# Substitutions in a minibinder against nucleoid-associated protein B0537_01185

The target was the nucleoid-associated protein B0537_01185 from Eubacteriales, or possibly one domain of it. Its binding site comprised largely hydrophobic helical surfaces, a few charged side chains and an exposed strand edge.

Target sequence: MFGSLGGMLAQVQNMQESLKEVEVTVAVAEGAVTVTMNGAQNLVAVNIAPELIQGDIEHLEDVVMAGIKLAQQESRTKVQEEVAKLTGINVNNFMNMFNS

Starting binder, a mostly helical design of 76 residues: SPLSPEERLLGILIYALIYADEEDDELEEEIERRFRRALRRLRREGITGFRADEVGLSPLQQARQRRAFLRVVRSQ

In silico complex, binder last:
């Protein structure tokens, strides 16, 4: 894969598809909200306790948004761990390269 | 042992895909608006959950990933 940009981009696309098979589920508000997200940062599902749905709408939105943010963080962590296991690459080392 | 140039590029591409949502504020605002609409719909309809494809989020999430990928390709 080291011989062309086209081959490297195809490998990244294959990795992107494999990331969809990695899922995390997080819980917030003592389990009242669960959020499932895959390794491609795609929200998969949200489930909400009925008593929270019947409460204040802005509180509901805030709690669920917090759950989504946590799921994003957990998904990124899990993907970084899987990439490190398979390739030895620590993805965090590349953060500054996008500050062009 | 240091990473090869190819390993560095692969890491950069993977990083861009993982953090795509941090790169496009307008798309992220649209995703948030769709999400808030979905929550209000759940309350109105008396249901306790949704899947992203049921509420129109999947096309926006795909656009996020495509733009992250294209950004890295263009930076080559």
């Amino acid at each position: 894969m080291f011989g062309s940009l086209g081959g490297m981009l195809a490998q990244v696309q294959n990795m992107q598809e494999s990331l969809k098979e990695v899922e995390v589920t997080v819980a917030v508000a003592e389990g009242a909200v669960t959020v499932t997200m895959n390794g491609a940062q795609n929200l998969v599902a949200v489930n909400i306790a009925p008593e929270l749905i019947q409460g204040d709408i802005e509180h509901l939105e805030d709690v669920v948004m917090a759950g989504i943010k946590l799921a994003q963080q957990e998904s990124r962590t899990k993907v970084q761990e899987e990439v490190a296991k398979l390739t030895g690459i620590n993805v965090n080392n590349f953060m500054n390269m996008f500050n062009s | 042992s240091p990473l090869s140039p190819e390993e560095r590029l692969l890491g950069i591409l993977i990083y861009a895909l993982i953090y795509a949502d941090e790169e496009d504020d307008e798309l992220e605002e649209e995703i948030e608006r769709r999400f808030r609409r979905a929550l209000r719909r759940l309350r109105r309809e008396g249901i306790t959950g949704f899947r992203a494809d049921e509420v129109g989020l999947s096309p926006l999430q795909q656009a996020r990933q495509r733009r992250a990928f294209l950004r890295v390709v263009r930076s080559q």

All structures and binding outcomes here are in silico predictions, not measurements.

## 1. F50Y

F50Y weakened the modelled interaction relative to the starting design. In the binder's short strand, F50 had rested against target L43 and V46 and formed a backbone hydrogen bond with V46. The tyrosine candidate could not be placed reliably, perhaps because its hydroxyl suited this nonpolar patch poorly.

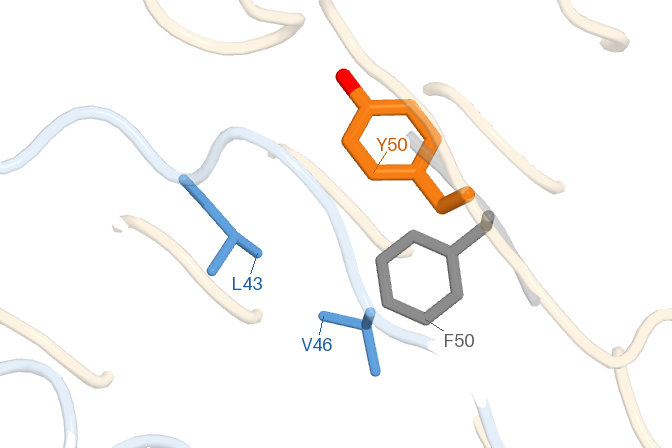
F50Y beside target L43 and V46, with the old side chain gray, the new one orange and target residues blue. Only one of the repeated predictions is pictured each time, with dashes for its possible hydrogen bonds; the description keeps to bonds found in a majority of the models.

## 2. E6V

E6V was predicted to be damaging. E6, in the binder's first helix, had lain against target F2 and M8, and the candidate had no dependable pose. The shorter valine may have lacked the reach, or destabilized the helix.

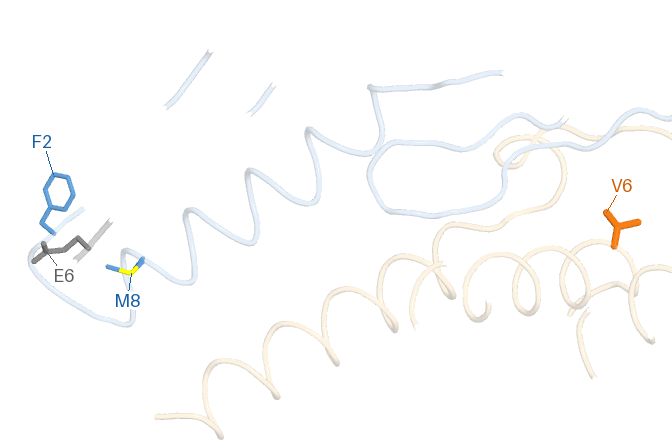
E6V laid onto the earlier pose, with target F2 and M8.

## 3. F35L/L57A

With F35L/L57A, the modelled interaction got weaker. F35, in the binder's second helix, had filled a patch formed by target L43, V64, M65 and I68, while L57 in its third helix only grazed target L43. Both substitutions removed hydrophobic bulk, but no reliable pose emerged and their effects could not be separated.

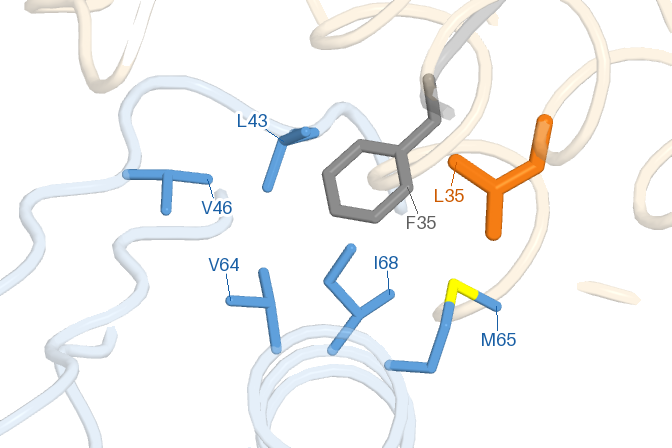
F35L laid onto the earlier pose, with target L43, V64, M65 and I68.

## 4. G11I/A52P

The prediction for G11I/A52P was a weaker interaction. Binder G11, in the first helix, had lightly touched target I89, V91 and F94. Binder A52, in a loop, had contacted target L43 and paired with the backbone of V44. The candidate's placement was uncertain. Isoleucine may have crowded the interface, or proline, which has no amide hydrogen, may have disturbed the pairing.

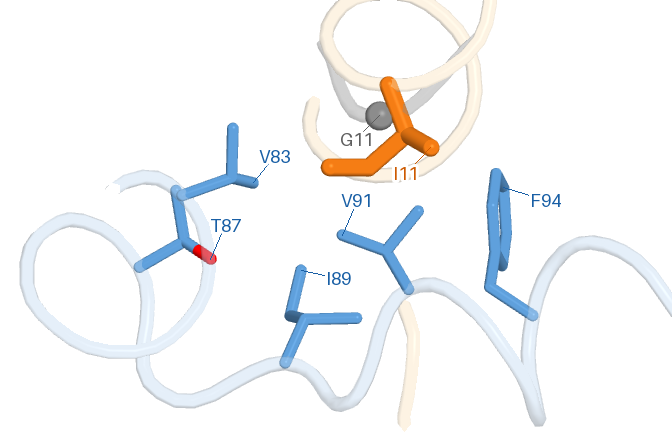
G11I with target V83, T87, I89, V91 and F94.

## 5. G11W

G11W also weakened the modelled interaction, leaving the starting design as the best design so far. No trustworthy pose replaced the glycine's close approach to target I89, V91 and F94, suggesting little room for a large side chain.

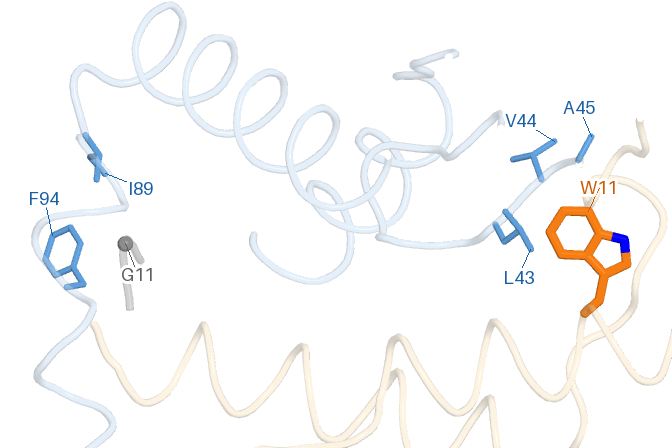
G11W laid onto the earlier pose, with target L43, V44, A45, I89 and F94.

## 6. L10F/L42S

L10F/L42S made the modelled interaction much stronger, and both substitutions were carried forward. In the binder's first helix, L10 had contacted only target I89, whereas F10 reached target F2, M8, Q11, V12 and T87. Binder position 42, in the second helix, stayed peripheral, brushing target I53 instead of I48. Nearby, binder L13 and I14 gained target M8 and V12 respectively, while binder Y15 exchanged target M95 and F98 for V83. The ring plausibly helped by bridging target helices, although this pair did not isolate it.

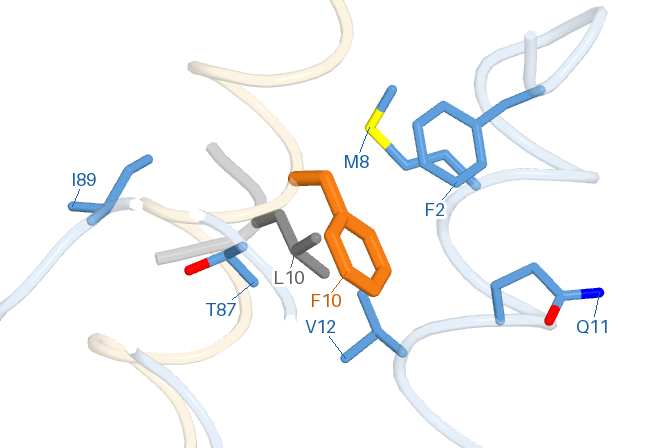
L10F with target F2, M8, Q11, V12, T87 and I89.

## 7. G49I

Against the new best design so far, G49I was predicted to be severely damaging. G49, in the binder's strand, had made only glancing contact with target V46 and N47, yet the candidate could not be positioned with confidence. Glycine may have allowed a backbone shape or close approach needed for strand pairing.

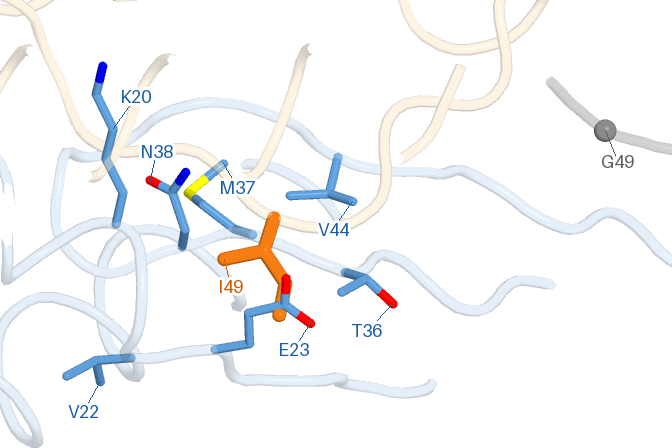
G49I laid onto the earlier pose, with target residues including K20, V22, M37 and V44.

## 8. F35I

F35I was predicted to be advantageous and joined L10F/L42S in the best design so far. Binder I35 kept target L43, M65 and I68 but lost V64. Along the binder's first helix, F10, I14 and Y15 gained target I89, V91 and M95 respectively, giving up Q11, V12 and V83. The compact, branched side chain may have let the binder settle differently. Smaller size alone might not suffice, since leucine had fared worse here, albeit alongside L57A and in the starting design.

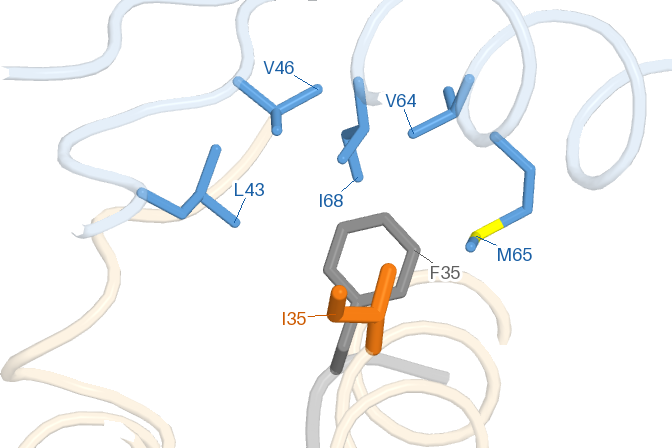
F35I with target L43, V46, V64, M65 and I68.

## 9. T48L

T48L was predicted to be tolerated, with essentially no change, and was not kept. This binder loop position retained its backbone hydrogen bond to target I48, and leucine added contacts with target P50 and I53. The extra packing brought no evident benefit, so the backbone probably mattered more.

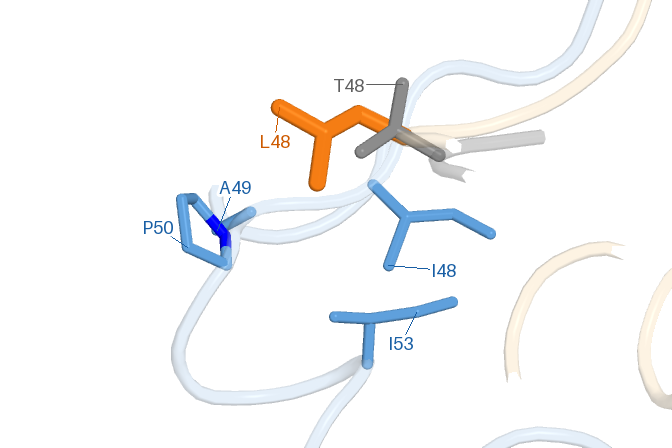
T48L with target I48, A49, P50 and I53.

## 10. F10A/Q65A

The modelled interaction became much weaker with F10A/Q65A. Binder F10 had been nestled among target M8, V12, M15, T87 and I89, while Q65, in the binder's third helix, had hydrogen-bonded to the backbone of target A40. No credible pose remained. Alanine lacks both the ring and the side-chain amide, so either loss could have contributed.

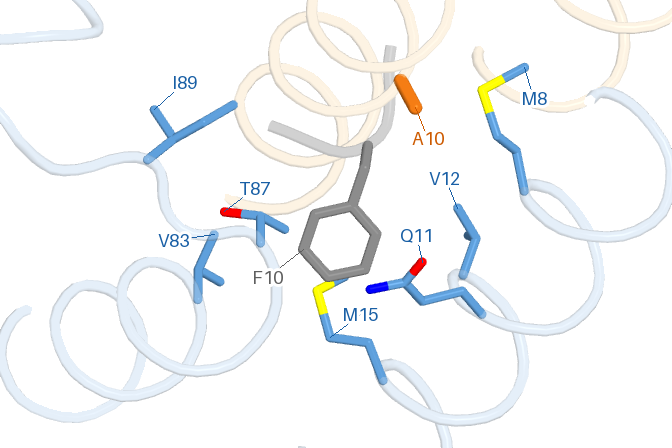
F10A with target M8, V12, M15, T87 and I89.

## 11. L3E/Y19I

L3E/Y19I was damaging in the prediction. Binder L3, in the opening loop, had leaned on target F94, whereas glutamate found no lasting partner. Binder Y19, in the first helix, had lain against target R76 and hydrogen-bonded to Q80. Isoleucine instead touched target V79, with a backbone hydrogen bond to R76. The pose also shifted, and neither substitution could be blamed alone.

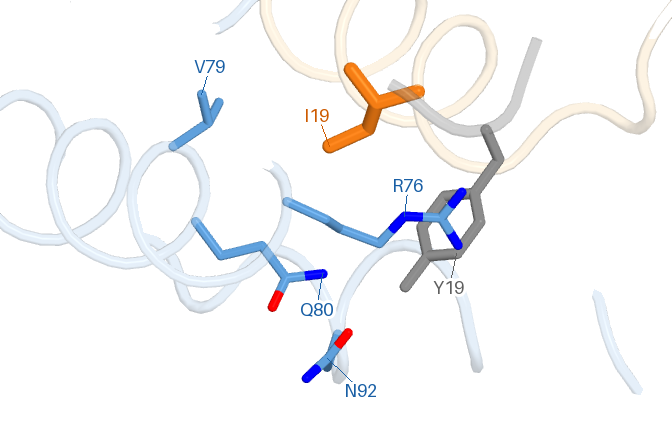
Y19I with target R76, V79, Q80 and N92.

## 12. E22I

E22I gave a weaker modelled interaction. E22, late in the binder's first helix, had only skimmed target R76, and isoleucine made no persistent contact. Binder I12 also lost target F94, and binder Q65 lost its bond to target A40. Because E22 had formed a salt bridge with target R76 in the starting design, its negative charge may still have been useful.

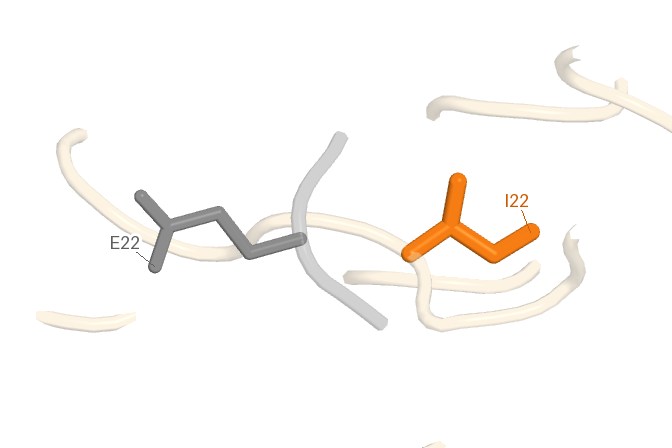
E22I, with the old binder laid onto the new pose and no target residue near enough to draw.

## 13. Y19L

Y19L was predicted to be damaging. Leucine lost the tyrosine's packing against target R76 and its hydrogen bond to Q80, and made no stable replacement. Binder F10, I12 and I14 also lost target I89, F94 and V91 respectively. Tyrosine's reach and hydroxyl probably suited this polar patch better than either aliphatic residue tried.

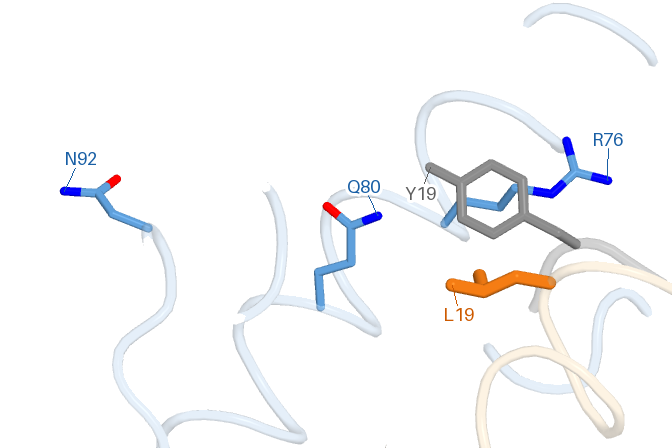
Y19L with target R76, Q80 and N92.

## 14. F10L/S42M

F10L/S42M greatly weakened the modelled interaction. The binder adopted a different pose in which neither new side chain held a consistent contact. F10 had spanned the target patch around M8, M15 and I89, while binder S42 had scarcely met target I53. Loss of the ring was therefore the likelier cause, though it was not tested alone.

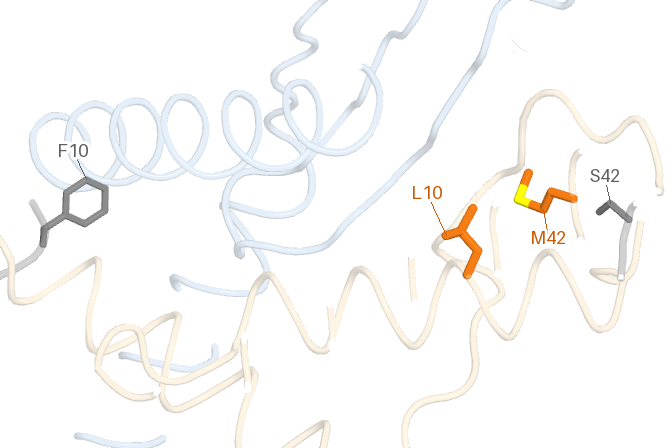
F10L/S42M, with the old binder laid onto the new pose and no target residue near enough to draw.

## 15. F10N/A52M

A much weaker interaction was predicted for F10N/A52M. Binder N10 traded the ring's hydrophobic contacts for a hydrogen bond to target Q11. Binder M52 kept the backbone pairing with target V44 and lay against N42 and L43, while binder Q61 lost its packing against target L43. The new hydrogen bond was probably poor compensation for the ring, but methionine may also have interfered.

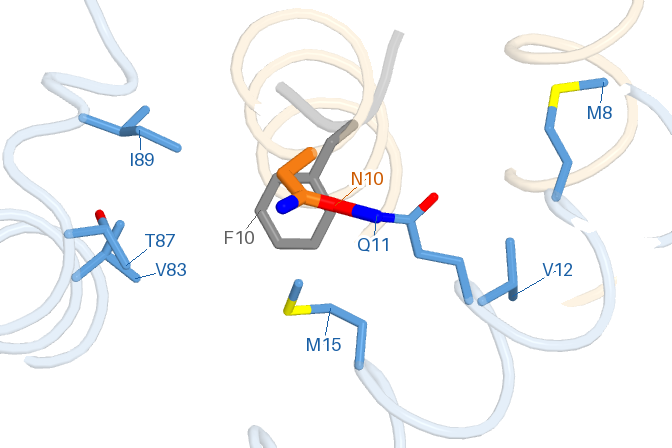
F10N with target M8, Q11, V12, M15, T87 and I89.

## 16. F10H

F10H left the modelled interaction about unchanged and was not carried forward. Histidine retained only target M15 from the phenylalanine's partners, and binder L17 gained target L19. These reduced contacts did not explain the tolerance. A flat aromatic ring may have mattered more than hydrophobicity, consistent with the poor results of candidates carrying alanine, leucine or asparagine here.

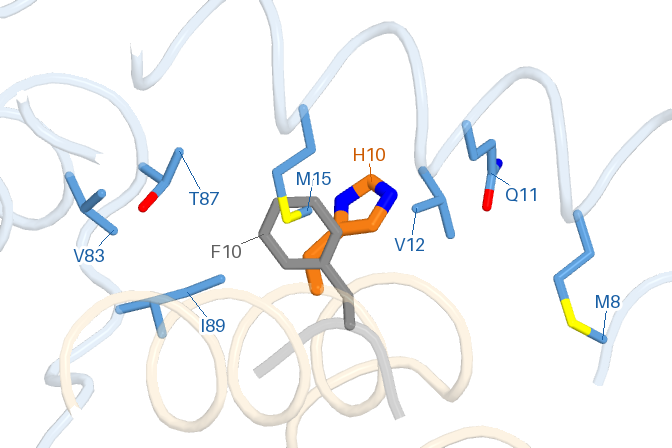
F10H with target M8, Q11, V12, M15, T87 and I89.

## The best design and what the predictions favored

The best design overall carried L10F/F35I/L42S. Its modelled interaction was much stronger than that of the starting design, and its interface was predicted with confidence.

Final sequence: SPLSPEERLFGILIYALIYADEEDDELEEEIERRIRRALRRSRREGITGFRADEVGLSPLQQARQRRAFLRVVRSQ

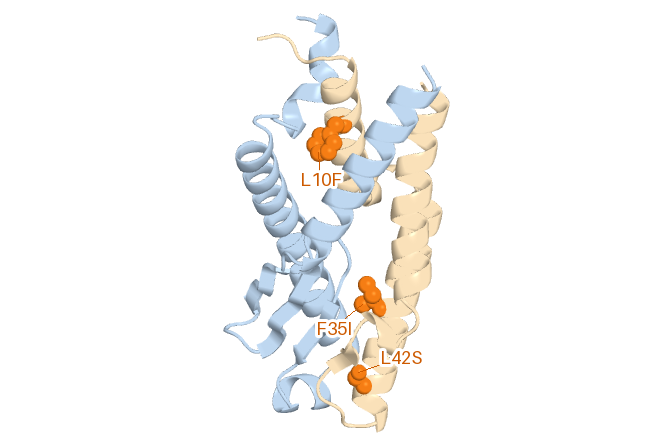
The final complex, with the target pale blue, the binder pale orange and side chains that differ from the start as orange spheres.

On the target's helices, the predictions favored an aromatic ring at binder position 10, facing target M15 and its neighbours, and isoleucine at binder position 35, against target L43, M65 and I68. Near target R76 and Q80, they favored tyrosine at binder position 19 and glutamate at 22. Binder positions 48, 50 and 52 paired with the target strand through their backbones, with phenylalanine preferred to tyrosine at 50. Salt bridges from binder D21 to target R76, and from binder R36 and R40 to target E61, were present but never varied.

The predictions argued against bulky replacements for binder G11 and G49, aliphatic residues at binder positions 6, 19 and 22, and non-aromatic side chains at position 10, although that last preference rested on paired substitutions.